The phage head closure protein from Hymenobacter posed a problem of mixed chemistry. Its strands and loops placed prolines and a leucine, which suit nonpolar packing, among threonines, glutamines and arginines, whose polar groups need partners if they are buried. A 74-residue helical minibinder had to accommodate both. All structures and binding changes described here were computed, and none was measured.

Target sequence: MSNIGKRDRQIQLQAPAPAAQDAFGQPVGAPTYADQGTEFAQVIYPTAGQELVQAAQQTAVQPVQFVLRYRADVRPTWQIDFEGTLHLITAVTEIGRRQGLTLTTQRRG

Starting binder sequence: SVREIVRGFVRLSSPEDAEAYAEEHLSAVAGDEEVGTHFQVALALLQSAESEEDRREVVAVMKLRFRAWLRQNQ

Predicted structure:
């Protein structure tokens, strides 16, 4: 079984960038996210049991996991654009010793 | 109101205050899908962060996300 064969979907990783500031140090404009590359990932959707736990914790948002190659630079404050929908990272988990990453996310909206 | 709860978060500066605030108000914002998601994400990241520097980064990013929401929901 090849983990690379399971990583057949594409995601765009995005890192937060500071907003521009006016003369008083106040942010101007909308916050931006900078493209940090496209990766192939396995997409893992929640099971029915996981959905019940999330509902009991007063959230309707289903966690989605992305499994991709190892990268040392991914921060929990990044986000993912997957098929036009933003996913907010809630955990960055290393697979083995630098064998890969699992990004646990909550879909926005 | 959900808007006033979001304004309250943006005024906080310490990760400890932000975590307690998010826990206190999660149920009140849960009916708003976007804000509820943001509060859940904030709690998950603050509870799992490994250092105080990481916790401060989480707070800064969550404030950025909430300021964007406030502008869009005037």
């Amino acid at each position: 079984m090849s983990n690379i064969g399971k990583r057949d979907r594409q995601i765009q990783l995005q890192a937060p960038a500071p907003a521009a500031q006016d003369a008083f140090g106040q942010p101007v404009g909308a916050p931006t996210y900078a493209d940090q590359g496209t990766e192939f990932a396995q997409v893992i959707y929640p099971t029915a049991g996981q959905e019940l736990v999330q509902a009991a914790q007063q959230t309707a948002v289903q966690p989605v996991q992305f499994v991709l190659r190892y990268r040392a630079d991914v921060r929990p404050t990044w986000q993912i654009d997957f098929e036009g929908t933003l996913h907010l990272i809630t955990a960055v988990t290393e697979i083995g010793r630098r064998q890969g990453l699992t990004l646990t996310t909550q879909r926005r909206g | 109101s959900v808007r006033e709860i979001v304004r309250g978060f943006v005024r906080l500066s310490s990760p400890e205050d932000a975590e307690a605030y998010a826990e206190e108000h999660l149920s009140a914002v849960a009916g708003d899908e976007e804000v509820g998601t943001h509060f859940q994400v904030a709690l998950a990241l603050l509870q799992s962060a490994e250092s105080e520097e990481d916790r401060r980064e989480v707070v800064a990013v969550m404030k950025l996300r909430f300021r964007a929401w406030l502008r869009q929901n005037q």

The binder met the target mainly through helices 3 and 4. Each mutant was made by editing the best design so far, and its edits were carried forward only if predicted binding improved.

Ala44 to Ser yielded a binder predicted to grip the target less firmly than the starting design. Ala44, in helix 3, had rested against target Thr90, whereas the mutant could not be placed reliably. The added hydroxyl may have been costly to bury.

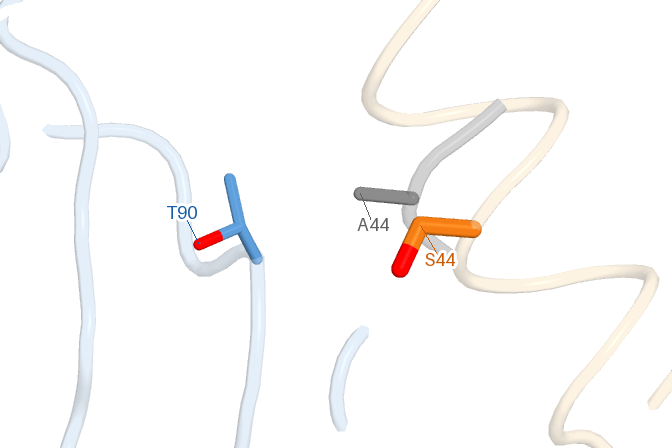
Ala44 to Ser is shown beside target Thr90, with the old side chain gray, the new one orange and the target blue. In every panel, a dashed line is a polar contact in that particular model; the discussion ignores those that don't recur across predictions.

Following Ser48 to Arg and Asp54 to Phe, the modelled complex showed impaired binding. Ser48 in helix 3 had only grazed target Thr90, but Asp54 in helix 4 had formed a salt bridge with target Arg75. No dependable binding geometry emerged. Phenylalanine cannot keep that charge pair, although the bulky new arginine may also have contributed.

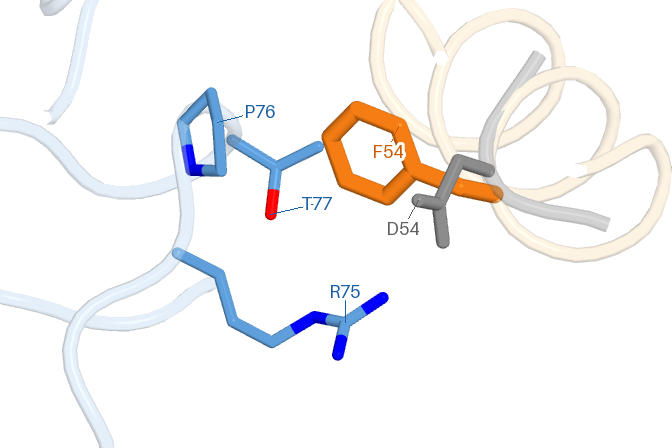
Asp54 to Phe is shown with target Arg75, Pro76 and Thr77.

Leu45 to Ile with Arg71 to Lys was expected to weaken the complex greatly. Leu45 in helix 3 had lain against target Pro76 and Thr90, and Arg71 in helix 4 had hydrogen-bonded to the backbone of target Gly29. The mutant's position was uncertain, and either isoleucine's branching near the backbone or lysine's shorter reach could have been responsible.

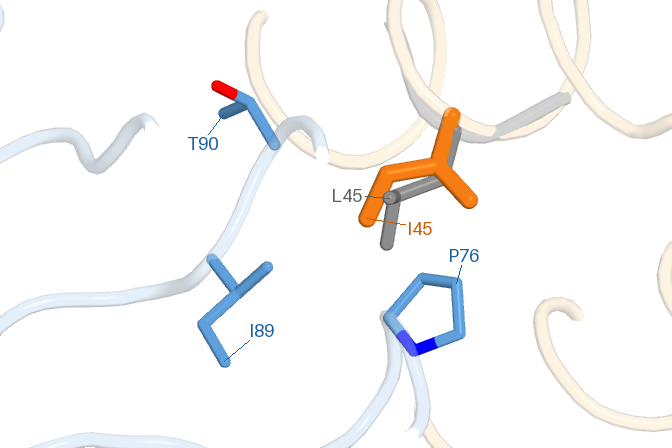
Leu45 to Ile is overlaid on the earlier pose, with target Pro76, Ile89 and Thr90.

For Asp54 to Glu with Leu64 to Gln, the predicted effect was strongly unfavorable for binding. Both edits lay in helix 4, where Asp54 had paired with target Arg75 and Leu64 had covered target Pro31. No trustworthy complex was obtained. Glutamate kept the charge on a longer arm, while glutamine made a nonpolar contact residue polar.

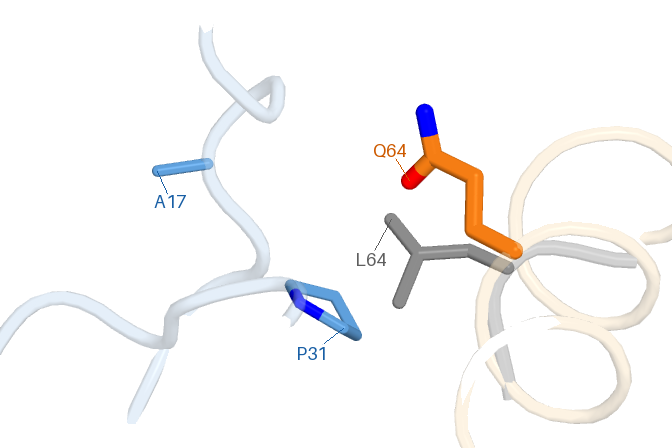
Leu64 to Gln is overlaid on the earlier pose, with target Ala17 and Pro31.

Relative to the best design so far, Leu64 to Gln alone greatly weakened the computed association. The binder again lacked a well-defined placement, probably because an amide was a poor partner for the ring of target Pro31. This edit was enough to account for the preceding result, leaving the effect of glutamate at binder position 54 unknown.

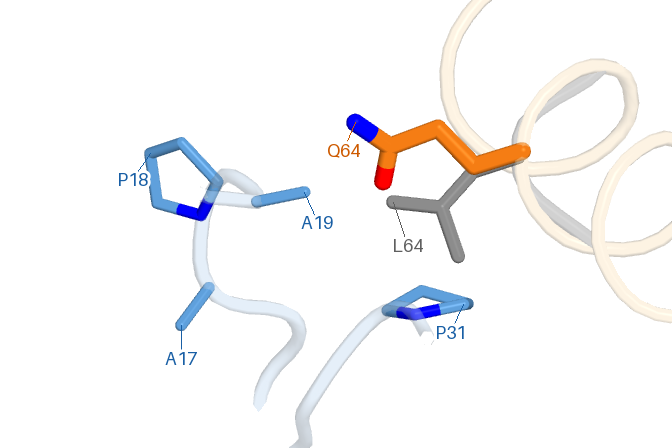
Leu64 to Gln is overlaid on the earlier pose, with target Ala17, Pro18, Ala19 and Pro31.

Val41 to Ile with Ala60 to Arg yielded a binder predicted to grip far less firmly. Val41 in helix 3 had sat against target Leu88 and Thr90, while binder Ala60 in helix 4 had made no lasting contact. Either larger side chain might have crowded the interface, but the mutant's structure was too uncertain to tell.

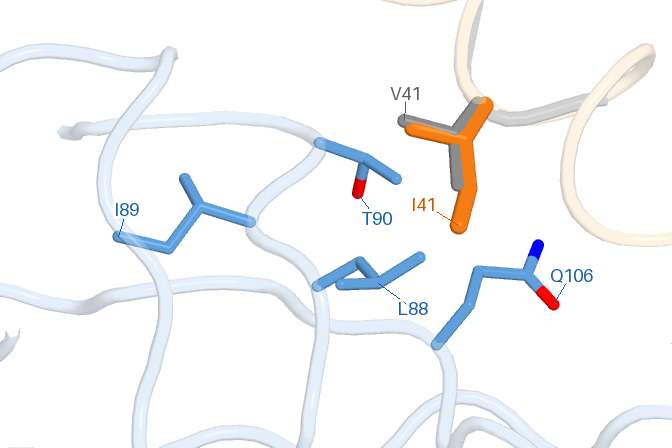
Val41 to Ile is overlaid on the earlier pose, with target Leu88, Ile89, Thr90 and Gln106.

Following Glu33 to Tyr and Gln40 to Leu, the modelled complex showed improved binding, and both helix 3 edits were kept. Binder Tyr33 retained glutamate's contact with target Gly109 and added a hydrogen bond to the backbone of target Arg107. Gln40 had only brushed target Gln57 and Gln106, whereas Leu40 settled against that Gln57. These gains apparently outweighed the lost contact between binder Val41 and target Thr90, though neither edit could be credited alone.

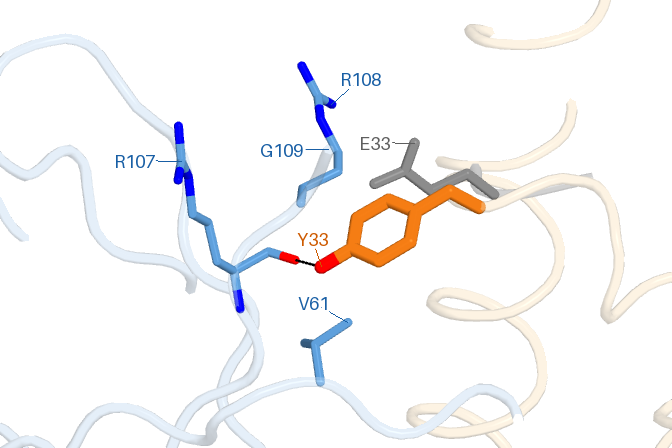
Glu33 to Tyr is shown with target Val61, Arg107, Arg108 and Gly109.

Ala30 to Asn with Leu45 to Lys was expected to weaken this new complex greatly. Binder Ala30 in helix 2 had scarcely reached target Thr59, while Leu45 had still covered target Pro76 and Thr90. No reliable arrangement was found, and a charge at that packing position seemed the likelier cause.

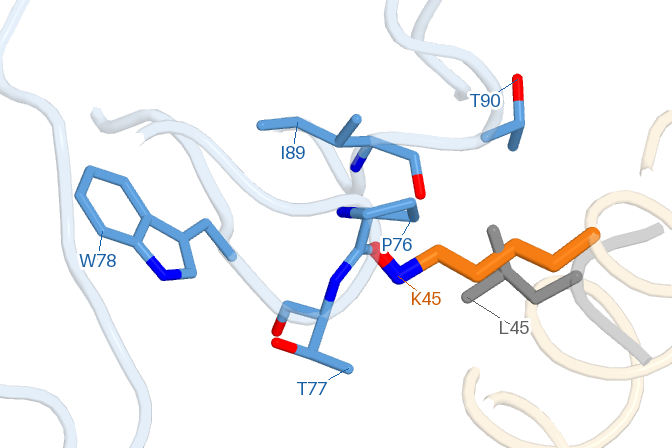
Leu45 to Lys is shown with target Pro76, Thr77, Trp78, Ile89 and Thr90.

For Ala30 to Arg with Leu40 to Ala, the predicted effect was unfavorable, and the binder adopted a different pose. Its Arg30 found no consistent partner, and Ala40 merely grazed target Pro31, where leucine had engaged target Gln57. Shortening the leucine may have removed support for the earlier orientation.

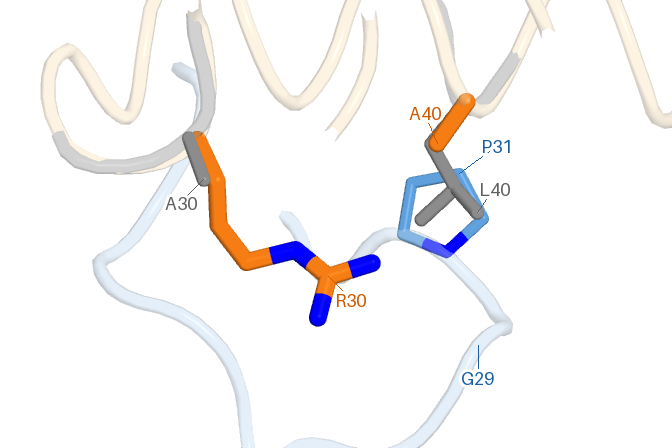
Leu40 to Ala and Ala30 to Arg are shown with target Gly29 and Pro31, with the old binder overlaid on the new pose.

Relative to the best design so far, Leu26 to Phe with Glu34 to Asp greatly weakened the computed association and left the placement unresolved. Leu26 in helix 2 had made no persistent target contact, while Glu34 in helix 3 had lain along target Arg108. Aspartate may have been too short, or phenylalanine may have disturbed the binder's own fold.

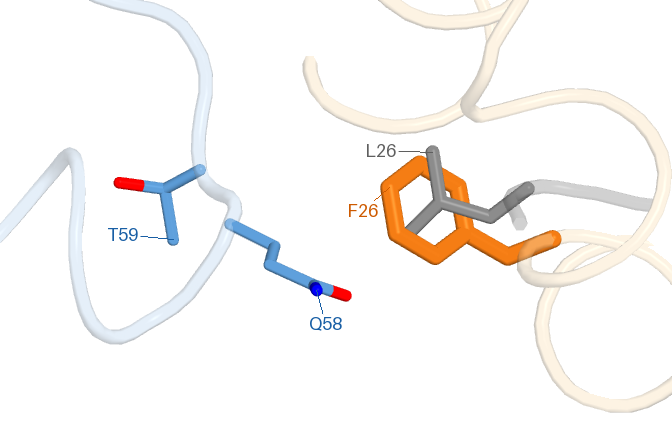
Leu26 to Phe is shown with target Gln58 and Thr59.

Leu64 to Met yielded a binder predicted to grip more firmly, and the edit was retained. Leucine had contacted target Pro31, whereas methionine reached target Pro16 and Tyr33 as well. Binder Leu40 also gained contact with target Thr59. Methionine and glutamine are both flexible, so their opposite outcomes suggested that this cluster of rings rewarded reach combined with nonpolar character.

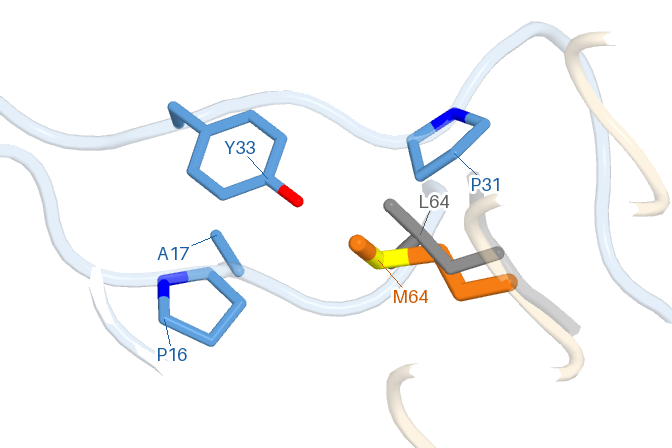
Leu64 to Met is shown with target Pro16, Ala17, Pro31 and Tyr33.

Following Asp54 to Asn and Glu57 to Asp, the modelled complex showed severely impaired binding and no dependable geometry. Both helix 4 acids had formed salt bridges with target Arg75, and Glu57 had also hydrogen-bonded to and rested against target Thr77. Removing one charge and shortening the other side chain probably disrupted this network.

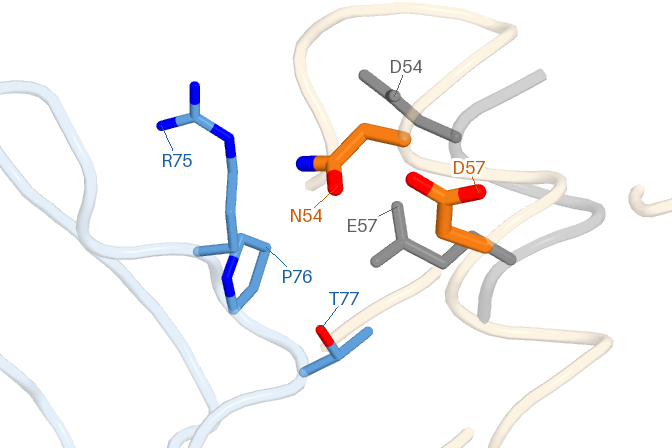
Glu57 to Asp and Asp54 to Asn are shown with target Arg75, Pro76 and Thr77.

Leu40 to Phe with Glu57 to Leu was expected to weaken the complex greatly. Leu40 had contacted target Thr59, where an aromatic ring may have fitted poorly. Leucine at binder position 57 could supply neither the salt bridge to target Arg75 nor the hydrogen bond to target Thr77. The mutant's own contacts could not be established.

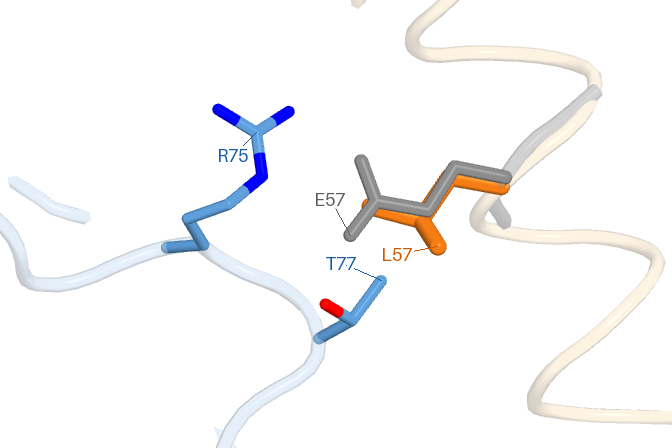
Glu57 to Leu is overlaid on the earlier pose, with target Arg75 and Thr77.

For Tyr33 to Phe with Ala68 to Tyr, the predicted effect was strongly unfavorable, with no clear binding mode. Binder Tyr33 had lain against target Ala60, Arg108 and Gly109 and hydrogen-bonded to the backbone of target Arg107. Losing its hydroxyl may have broken that bond. Alternatively, tyrosine may have been too large to replace Ala68 in helix 4, which had lightly touched target Pro31.

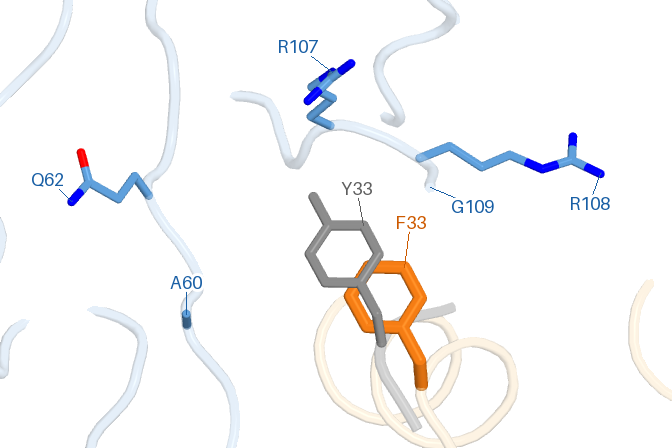
Tyr33 to Phe is shown with target Ala60, Gln62, Arg107, Arg108 and Gly109.

Relative to the best design so far, Ala30 to Ser did not appreciably alter the computed association and was not kept. Alanine had skimmed target Gln57, Gln58 and Thr59, and serine skimmed only the last, while binder Arg71 gained contact with target Ala30. This peripheral position appeared to accept either small residue.

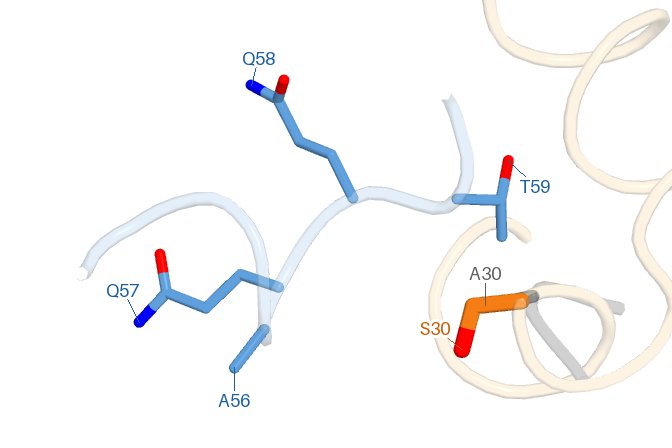
Ala30 to Ser is shown with target Ala56, Gln57, Gln58 and Thr59.

Leu45 to Phe with Glu57 to Arg yielded a binder predicted to grip far less firmly, and it could not be positioned with confidence. Phenylalanine added bulk where leucine had fitted against target Pro76 and Thr90. Arginine reversed the charge facing target Arg75, plausibly turning attraction into repulsion.

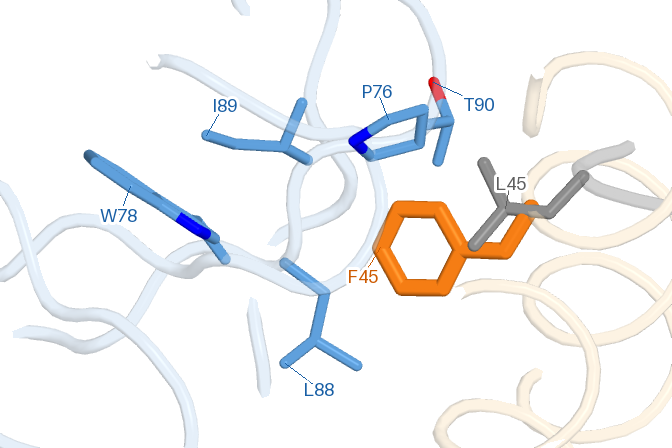
Leu45 to Phe is shown with target Pro76, Trp78, Leu88, Ile89 and Thr90.

Following Val35 to Ala and Thr37 to Ile, the modelled complex showed improved binding, and both helix 3 edits were carried forward. Binder position 35 had no stable target contact before or after. Thr37 had loosely bordered target residues including Leu88, Gln106 and Arg108, whereas Ile37 pressed against target Gln106. Meanwhile, binder Tyr33, Leu40 and Val41 lost contacts with target Ala60, Thr59 and Gln106, respectively. Isoleucine may have filled the space better, but the contacts did not fully explain the gain or separate the edits.

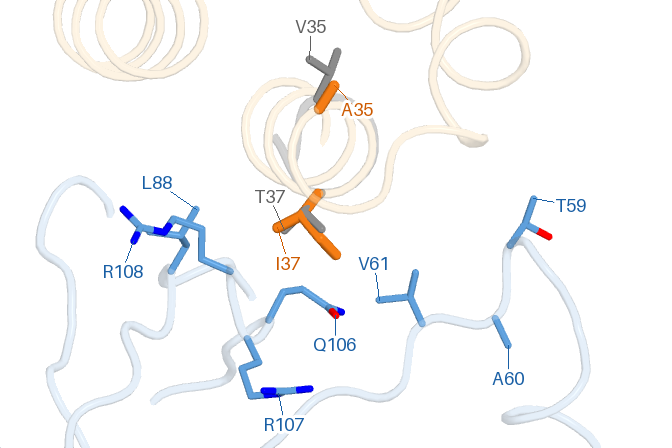
Thr37 to Ile and Val35 to Ala are shown with target residues including Leu88, Gln106, Arg107 and Arg108.

Asp54 to Thr was expected to leave binding essentially unchanged and was not adopted. A hydrogen bond replaced the salt bridge to target Arg75, binder Val41 regained target Thr90, and binder Met64 lost target Pro16. A neutral polar residue thus seemed sufficient here, at least with binder Glu57 in place.

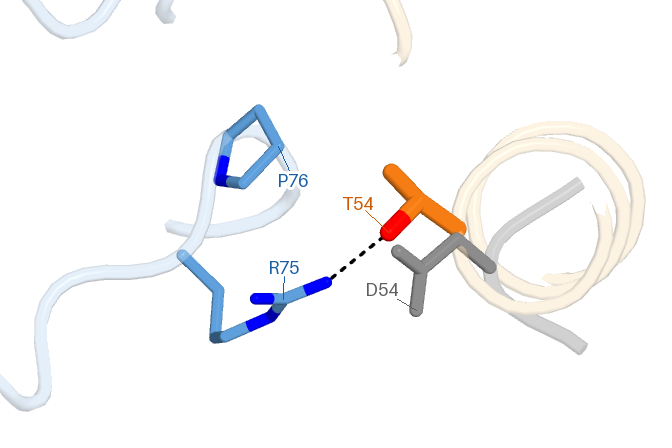
Asp54 to Thr is shown with target Arg75 and Pro76.

The best design overall combined Glu33 to Tyr, Val35 to Ala, Thr37 to Ile, Gln40 to Leu and Leu64 to Met. It was predicted to bind far better than the start, and its interface was modelled with confidence.

Final binder sequence: SVREIVRGFVRLSSPEDAEAYAEEHLSAVAGDYEAGIHFLVALALLQSAESEEDRREVVAVMKMRFRAWLRQNQ

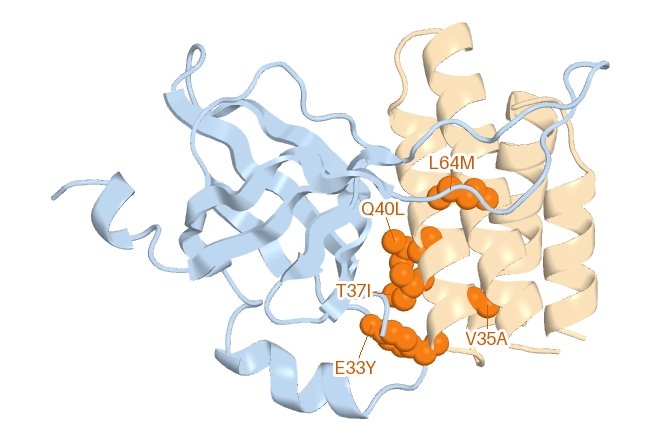
The final complex is shown with the target pale blue, the binder pale orange and the side chains that differ from the start as orange spheres.

Taken together, the predictions favored a largely aliphatic face on binder helix 3: Ile37 on target Gln106, Leu40 on target Val61 and Gln106, Val41 on target Leu88, Ala44 on target Thr90, and Leu45 on target Pro76 and Thr90. At the start of that helix they favored a tyrosine at position 33, hydrogen-bonded to the backbone of target Arg107. Target Arg108 was held by a salt bridge from binder Glu34 and by packing from binder His38.

On helix 4 they favored flexible, nonpolar Met64 against target Pro16, Pro31 and Tyr33, and Glu57 linking target Arg75 and Thr77, with aspartate or threonine at binder position 54. Two unedited binder residues completed this face: Val61 lay against target Pro16 and Thr77, and Arg65 hydrogen-bonded to target Tyr33 and the backbone of target Thr77 and Trp78.

The clearest predicted liabilities were polar residues at binder packing positions, namely serine at 44 and glutamine at 64. Every mutant that replaced binder Leu45 or Glu57 also had far poorer predicted binding. Each of those carried a second edit, but the predictions favored leaving both residues alone.